# Variants of a minibinder against an RNA 2',3'-cyclic phosphodiesterase

The starting design is a 63-residue minibinder that sits across a helix and a strand of its target, an RNA 2',3'-cyclic phosphodiesterase from a Chloroflexota bacterium. All structures and effects on binding described here are computed, not measured.

Target sequence: MPMRMFVEAVLEQSTLDEVWSVGRRMAADPEFPDTSVRWVKRESLHLTLRFLGDIEPERLPDVTGALAELAGWGRFEVTLAAPGTFGGRRPRVIKIGFVEDDGFHRLRRLRSHLDGALAEIGVETEPGTFRPHLTLGRVRRQATREELAAIRAAVAAAPPLHRTTSIERVALVESTLLSDGPRYRRVAFAEL

Starting design: MSRLRLGFLLGDEWRPFRVARRYRPRPGVLYLEDERGREYRLEHDPAYARSPARSARRLTRIA

Folding the sequences together gives this model.
């Protein structure tokens, strides 16, 4: 039975608490269309470094070995930016990105190193640009045009966090879809 | 220097390992060394399909 997996860059709990409070403040605003957003649970907030998709259990030692190539890579800091959205014509995701400073470029190089290690074991590089972020919530398909505009306005008005945080560890995570959302379980990690 | 730490889903504690580099890499196998110099082979556990416990890995002492 294949395992749905990703690699995360582990964030400090205090940083995740601060990220959590951003979504809670939006949700509490009476002008915000709260019923049009499915908010990510506090325990599910994370920074994805690389999505792996379905991994056969027989491949797990190989994937763990690729993760291990990051051991001793070096710790660094990143700085959280203002909230934003993804979704092209219709915003579908509310997220927090990172300031594009030296730490951001280190994060991109870390992902590039991991991609190389994964490629050596036959896990192909994902197409497209790596856009590191934390997902705060997902906009429901039935959100009206007016609700989408209210979401965009609230996100645009939210102040940047300006929180600097350390990246010291990456983890291999298994994702299981339950009736009330995904459950994540770390199965391995590497200290940078 | 930090090393990979492995946990087993059946309540095994997190223990530190590093890749044991004296072995030739092989598909489906990861060679590990613990903090005391003991070496192990990590591989797929063939009993995984029988158990809902989600421990898909077997760690075998080899040195």
């Amino acid at each position: 039975m294949p395992m749905r997996m990703f690699v995360e860059a582990v964030l400090e709990q205090s940083t995740l608490d601060e990220v959590w409070s951003v979504g809670r403040r939006m949700a509490a605003d009476p002008e915000f269309p709260d019923t049009s957003v499915r908010w990510v649970k506090r325990e599910s907030l994370h920074l994805t470094l690389r999505f792996l998709g379905d991994i056969e259990p027989e491949r797990l030692p190989d994937v763990t070995g690729a993760l291990a190539e990051l051991a001793g890579w070096g710790r660094f800091e990143v700085t959280l930016a203002a909230p934003g959205t993804f979704g092209g014509r219709r915003p579908r995701v509310i997220k927090i990105g990172f300031v594009e400073d030296d730490g951001f470029h280190r994060l991109r190089r870390l992902r590039s190193h991991l991609d190389g290690a994964l490629a050596e074991i036959g896990v192909e590089t994902e197409p497209g640009t790596f856009r590191p972020h934390l997902t705060l919530g997902r906009v429901r398909r039935q959100a009206t045009r007016e609700e989408l505009a209210a979401i965009r306005a609230a996100v645009a008005a939210a102040p940047p966090l300006h929180r600097t945080t350390s990246i010291e560890r990456v983890a291999l995570v298994e994702s299981t879809l339950l009736s009330d959302g995904p459950r994540y379980r770390r199965v391995a990690f590497a200290e940078l | 220097m930090s090393r990979l730490r492995l946990g087993f889903l059946l309540g095994d504690e997190w223990r530190p390992f590093r890749v044991a580099r004296r072995y030739r890499p092989r598909p489906g196998v990861l060679y590990l060394e613990d903090e005391r110099g003991r070496e192990y082979r990590l591989e797929h556990d063939p009993a995984y399909a029988r158990s809902p416990a989600r421990s898909a890995r077997r760690l075998t002492r080899i040195a």

Along the helix, binder Leu30 rests on target Thr64 and Gly65, and the backbone of binder Gly28 hydrogen-bonds to target Asp62. Binder His44 lies against target Pro57 and Glu58, and binder Tyr48 also meets that proline. Along the strand, binder Trp14 covers target Arg186 through Phe189. Binder Arg57 spans both elements, touching target Leu60 and Val187.

## The helix face and the binder's nearby loop

The first step models binder Leu30 to Lys, which appears to impair binding severely. Leucine covers target Thr64 and Gly65, whereas the lysine variant cannot be placed reliably on the target. A charge is probably costly on this small, uncharged patch.

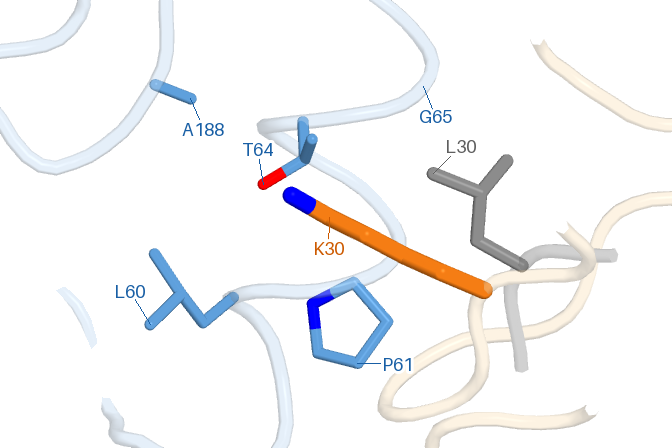
Binder Leu30 to Lys, overlaid on the earlier pose near target Pro61, Thr64 and Gly65, with the old side chain gray, the new one orange and target residues blue. The close-ups each come from a single predicted structure, whose polar contacts are dashed; only those that persist from model to model count as bonds in the text.

Following the swap of binder Ala49 to Arg, predicted binding is enhanced. Neither residue holds a consistent contact with the target, although binder Leu9 now meets target Val187. The benefit may be indirect, as local contacts do not explain it. This variant becomes the current lead.

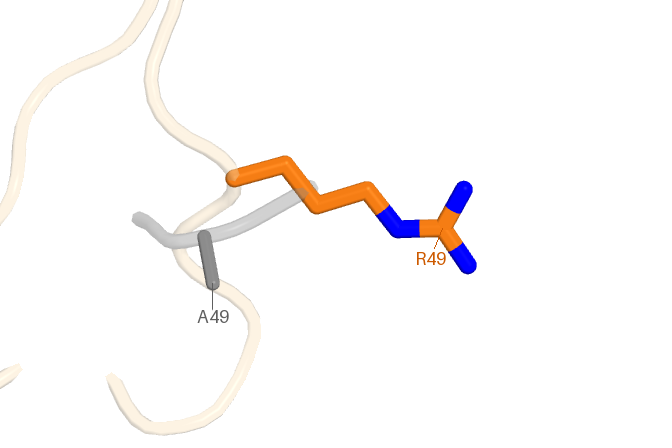
Binder Ala49 to Arg, with the old binder overlaid on the new pose and no target residue near enough to draw.

Calculations indicate that binder Leu30 to Ile strongly disfavors complex formation. Isoleucine keeps the contact with target Thr64 and loses Gly65. Both side chains are nonpolar and equal in size, and the small shift in contacts does not account for so large a penalty. Leu30 stays.

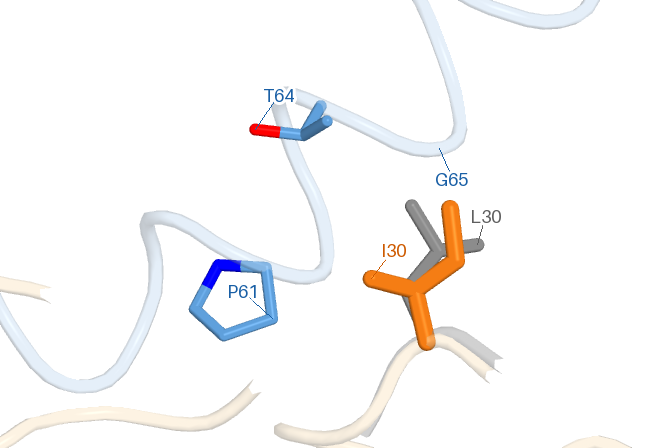
Binder Leu30 to Ile beside target Pro61, Thr64 and Gly65.

The next step models binder Leu42 to Lys, and it appears to weaken binding greatly. Leucine only grazes target Pro61 and Thr64, yet with lysine no dependable binding arrangement emerges. These helix residues offer no opposite charge, so lysine may lose contact with water without compensation.

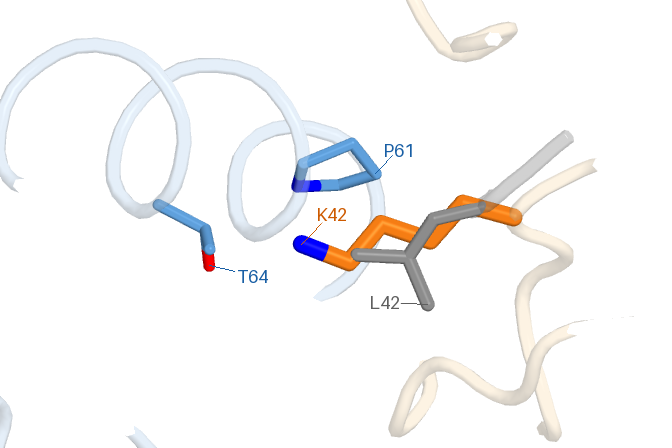
Binder Leu42 to Lys, overlaid on the earlier pose beside target Pro61 and Thr64.

After binder Arg50 to Phe, predicted binding is reduced. In the current lead, this loop arginine forms a salt bridge with target Glu174 and a hydrogen bond to the backbone of target Pro2. Phenylalanine can make neither and finds no lasting contact of its own, which likely explains the decline. Binder Leu9 and Ala56 also lose target Val187 and Met3, respectively.

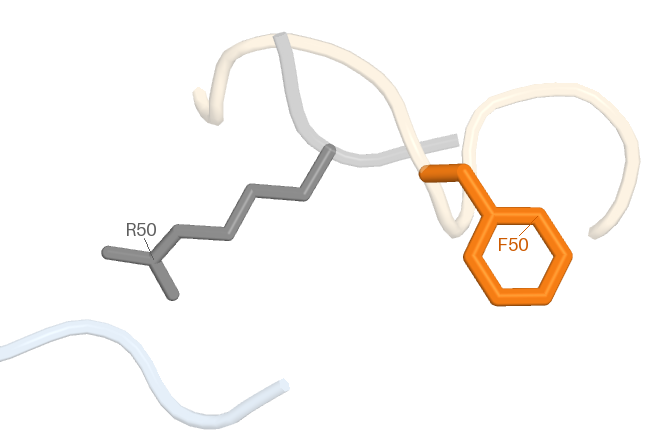
Binder Arg50 to Phe, with the old binder overlaid on the new pose and no target residue within drawing range.

Calculations indicate that binder His44 to Asn heavily disfavors the complex. Both residues lie against target Pro57 and Glu58, so the contacts leave the loss unexplained. One possibility is that the flat histidine ring fits against proline better than a smaller amide does.

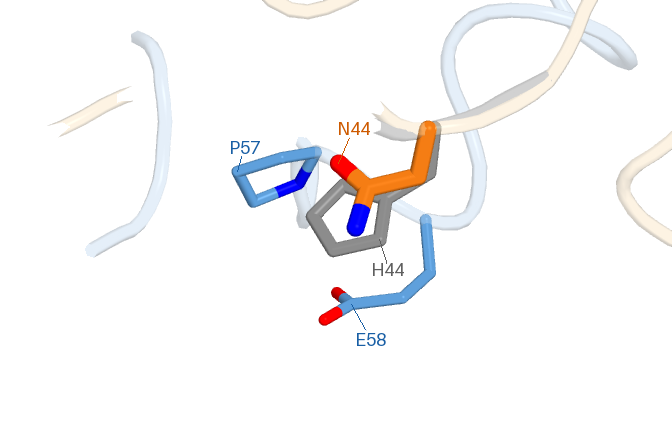
Binder His44 to Asn beside target Pro57 and Glu58.

Binder Leu42 to Tyr, when modeled, appears to leave binding essentially unaffected. The larger ring turns a glancing touch on target Pro61 and Thr64 into fuller packing. However, binder Leu6, Phe8 and Leu9 lose their respective contacts with target Ala190, Ala188 and Val187, so a gain at the helix may be offset at the strand. The current lead still carries only Ala49 to Arg.

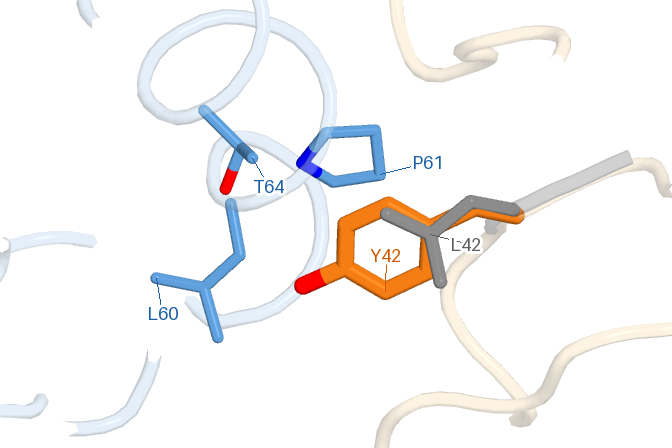
Binder Leu42 to Tyr beside target Leu60, Pro61 and Thr64.

## The strand pairing and its surroundings

Following binder Arg5 to Pro, predicted binding falls sharply. Arginine lies along target Ala71, Gly72 and Glu191 and hydrogen-bonds to the backbone of target Leu192. Proline retains only the Ala71 contact and an existing backbone hydrogen bond with Glu191. Its shorter reach probably matters, and its constrained ring may also suit the binder's first strand poorly.

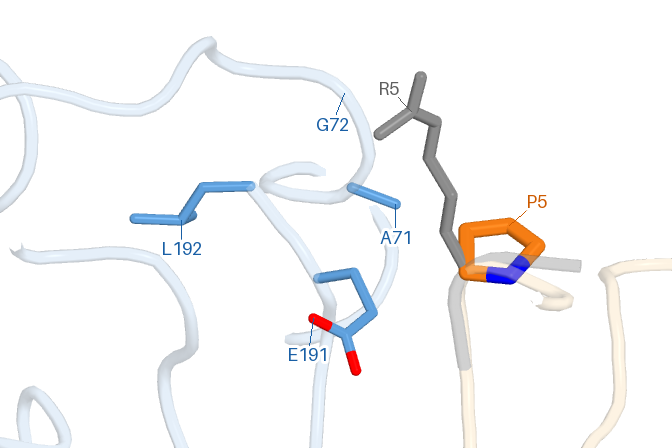
Binder Arg5 to Pro among target Ala71, Gly72, Glu191 and Leu192.

Calculations indicate that binder Trp14 to Val is roughly neutral toward complex formation. Tryptophan covers target Arg186 through Phe189, while valine makes no persistent contact. Elsewhere, binder Arg3 takes over backbone pairing with target Glu191 from binder Arg5, which also leaves target Ala71 and Gly72, and binder Leu4 reaches target Ala68. This rearrangement may compensate for the missing ring. The current lead keeps Trp14.

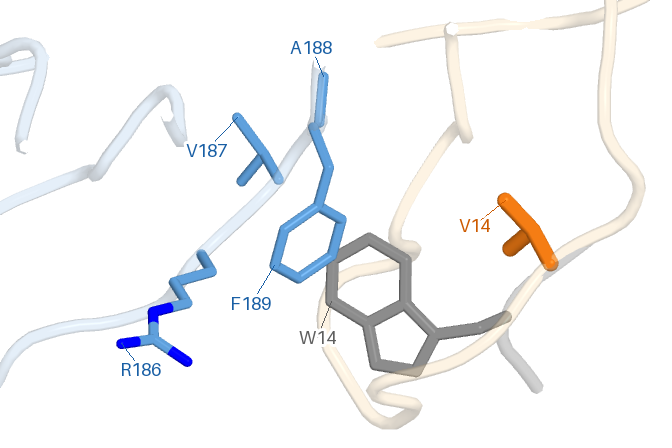
Binder Trp14 to Val beside target Arg186, Val187, Ala188 and Phe189.

The swap modeled next is binder Glu43 to Leu, and it appears to impair binding. Either side chain merely brushes target Pro61, so the interface contacts offer no explanation. Glu43 is retained.

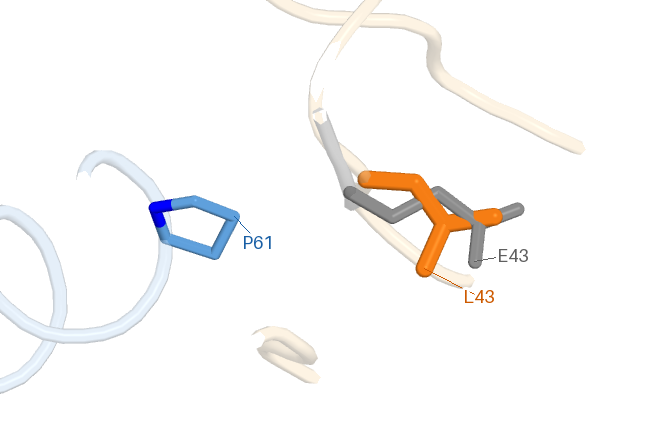
Binder Glu43 to Leu near target Pro61.

Following binder Gly7 to Phe, predicted binding improves. Glycine contributes only a backbone hydrogen bond with target Phe189. Phenylalanine preserves it and lays a ring against target Phe189 and Glu191, whose side chains project from the same face of the strand. That added coverage plausibly outweighs the lost contact between binder Leu6 and target Ala190. Phe7 joins Arg49 in the current lead.

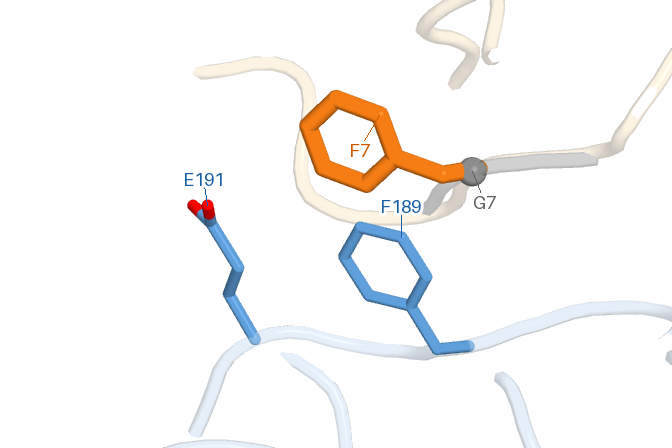
Binder Gly7 to Phe beside target Phe189 and Glu191.

## Across the helix and strand

Calculations indicate that binder Arg57 to Phe favors complex formation. The hydrogen bond to the backbone of target Val187 disappears, but the ring still meets target Leu60 and Val187, nonpolar residues that probably suit it better than a charged group. Binder Tyr48 also gains contact with target Glu174 and a hydrogen bond to target Arg185. Binder Arg49 forms a salt bridge with that glutamate, while binder Ala56 leaves target Met3. Phe57 is carried forward.

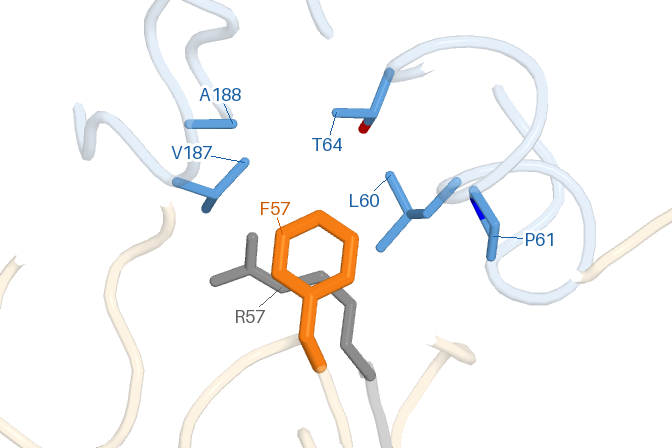
Binder Arg57 to Phe among target Leu60, Pro61, Thr64, Val187 and Ala188.

Modeling binder Leu6 to Phe suggests weaker binding. Leucine touches only target Ala68, whereas the ring also reaches target Thr64 and Ala188 through Ala190. Binder Phe57 gains target Thr64, but binder Phe8 loses it, binder Arg5 loses target Gly72, and the salt bridge from binder Arg49 breaks. The extra bulk may displace useful neighboring interactions, and Leu6 stays.

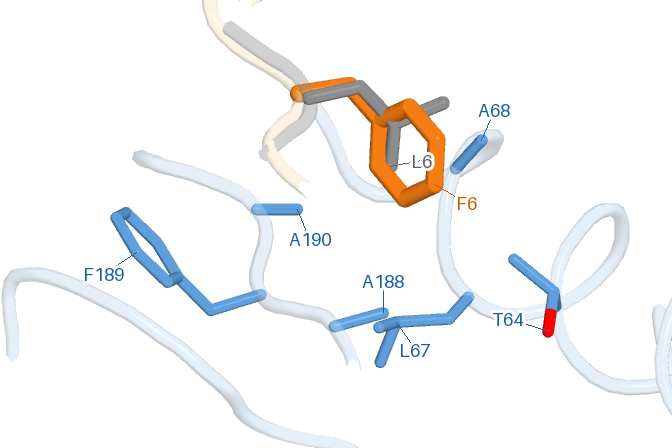
Binder Leu6 to Phe among target Thr64, Ala68 and Ala188 through Ala190.

After binder Phe7 to Tyr, predicted binding is about the same. Tyrosine keeps the backbone hydrogen bond with target Phe189 and the ring contacts with target Phe189 and Glu191. Its hydroxyl adds no new interaction, suggesting that the shared ring is what counts. The current lead retains Phe7.

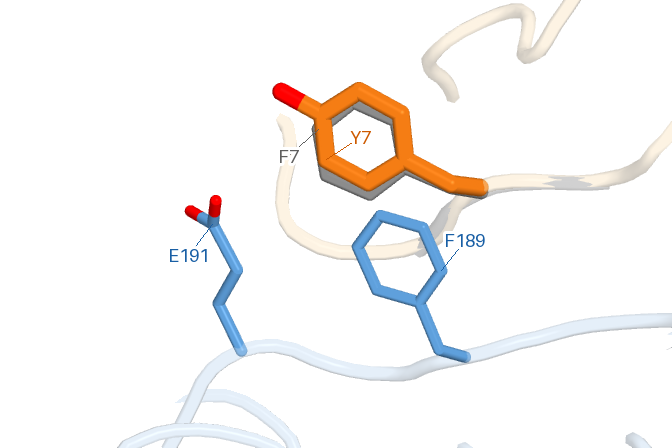
Binder Phe7 to Tyr beside target Phe189 and Glu191.

Calculations indicate that binder Leu30 to Val is close to neutral. Leucine now covers target Pro61, Thr64 and Gly65, and valine reaches only Pro61. Binder Phe57 picks up target Thr64, perhaps compensating, while binder Arg3 loses a salt bridge with target Glu191. Valine branches near the backbone just as isoleucine does, so branching alone cannot explain the earlier isoleucine penalty, which arises in a design lacking Phe7 and Phe57. Leu30 is kept.

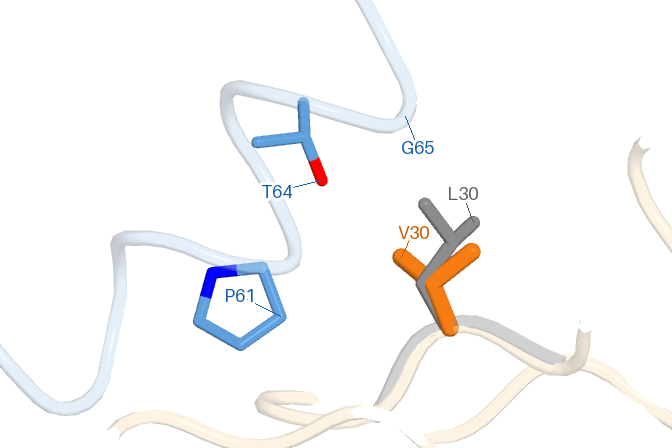
Binder Leu30 to Val beside target Pro61, Thor64 and Gly65.

Binder Leu30 to Phe, when modeled, appears to make little difference to binding. The ring keeps target Pro61 and Gly65 and trades Thr64 for Ala68. Binder Arg3 loses both its salt bridge with target Glu191 and a potentially repulsive approach to target Arg75. In this background the helix seems to accept several nonpolar shapes, and the current lead is unchanged.

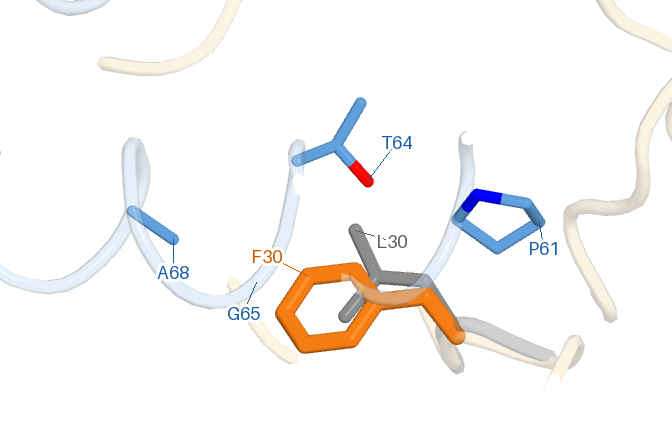
Binder Leu30 to Phe beside target Pro61, Thr64, Gly65 and Ala68.

## The whole interface

The best design combines Ala49 to Arg, Gly7 to Phe and Arg57 to Phe. Its predicted binding is far better than that of the starting design, and its interface is modeled with confidence.

Final design: MSRLRLFFLLGDEWRPFRVARRYRPRPGVLYLEDERGREYRLEHDPAYRRSPARSAFRLTRIA

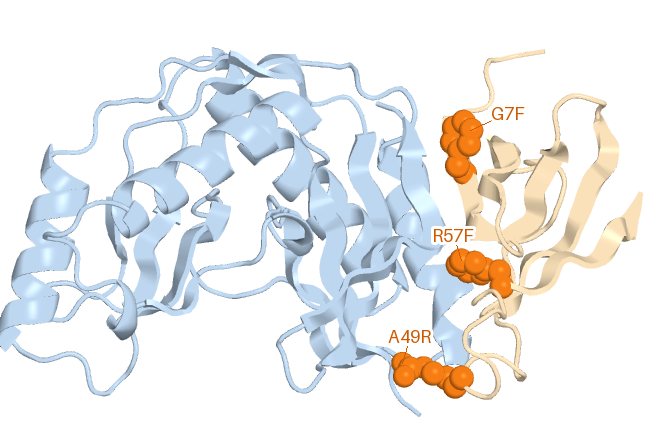
The final complex, with the target pale blue, the binder pale orange and side chains that differ from the start as orange spheres.

The predictions favor a binder whose first strand pairs, through the backbone at positions 5, 7 and 9, with target Glu191, Phe189 and Val187. On that binder strand they prefer a long arginine at 5, leucine over phenylalanine at 6, and either phenylalanine or tyrosine at 7. Binder position 57 does better with a nonpolar ring against target Leu60 and Val187, and position 44 with histidine against target Pro57 and Glu58. Arginine is favored at binder positions 49 and 50, in the loop near acidic target Glu174.

The predictions argue most strongly against lysine at binder positions 30 and 42, proline at 5 and asparagine at 44, and less strongly against leucine at 43. Position 30 accepts leucine, valine or phenylalanine in the final background, though isoleucine fares badly in an earlier one. More contact is not reliably better: binder Trp14 can give way to valine with little predicted change, while a ring at binder position 6 touches more of the target yet lowers predicted binding.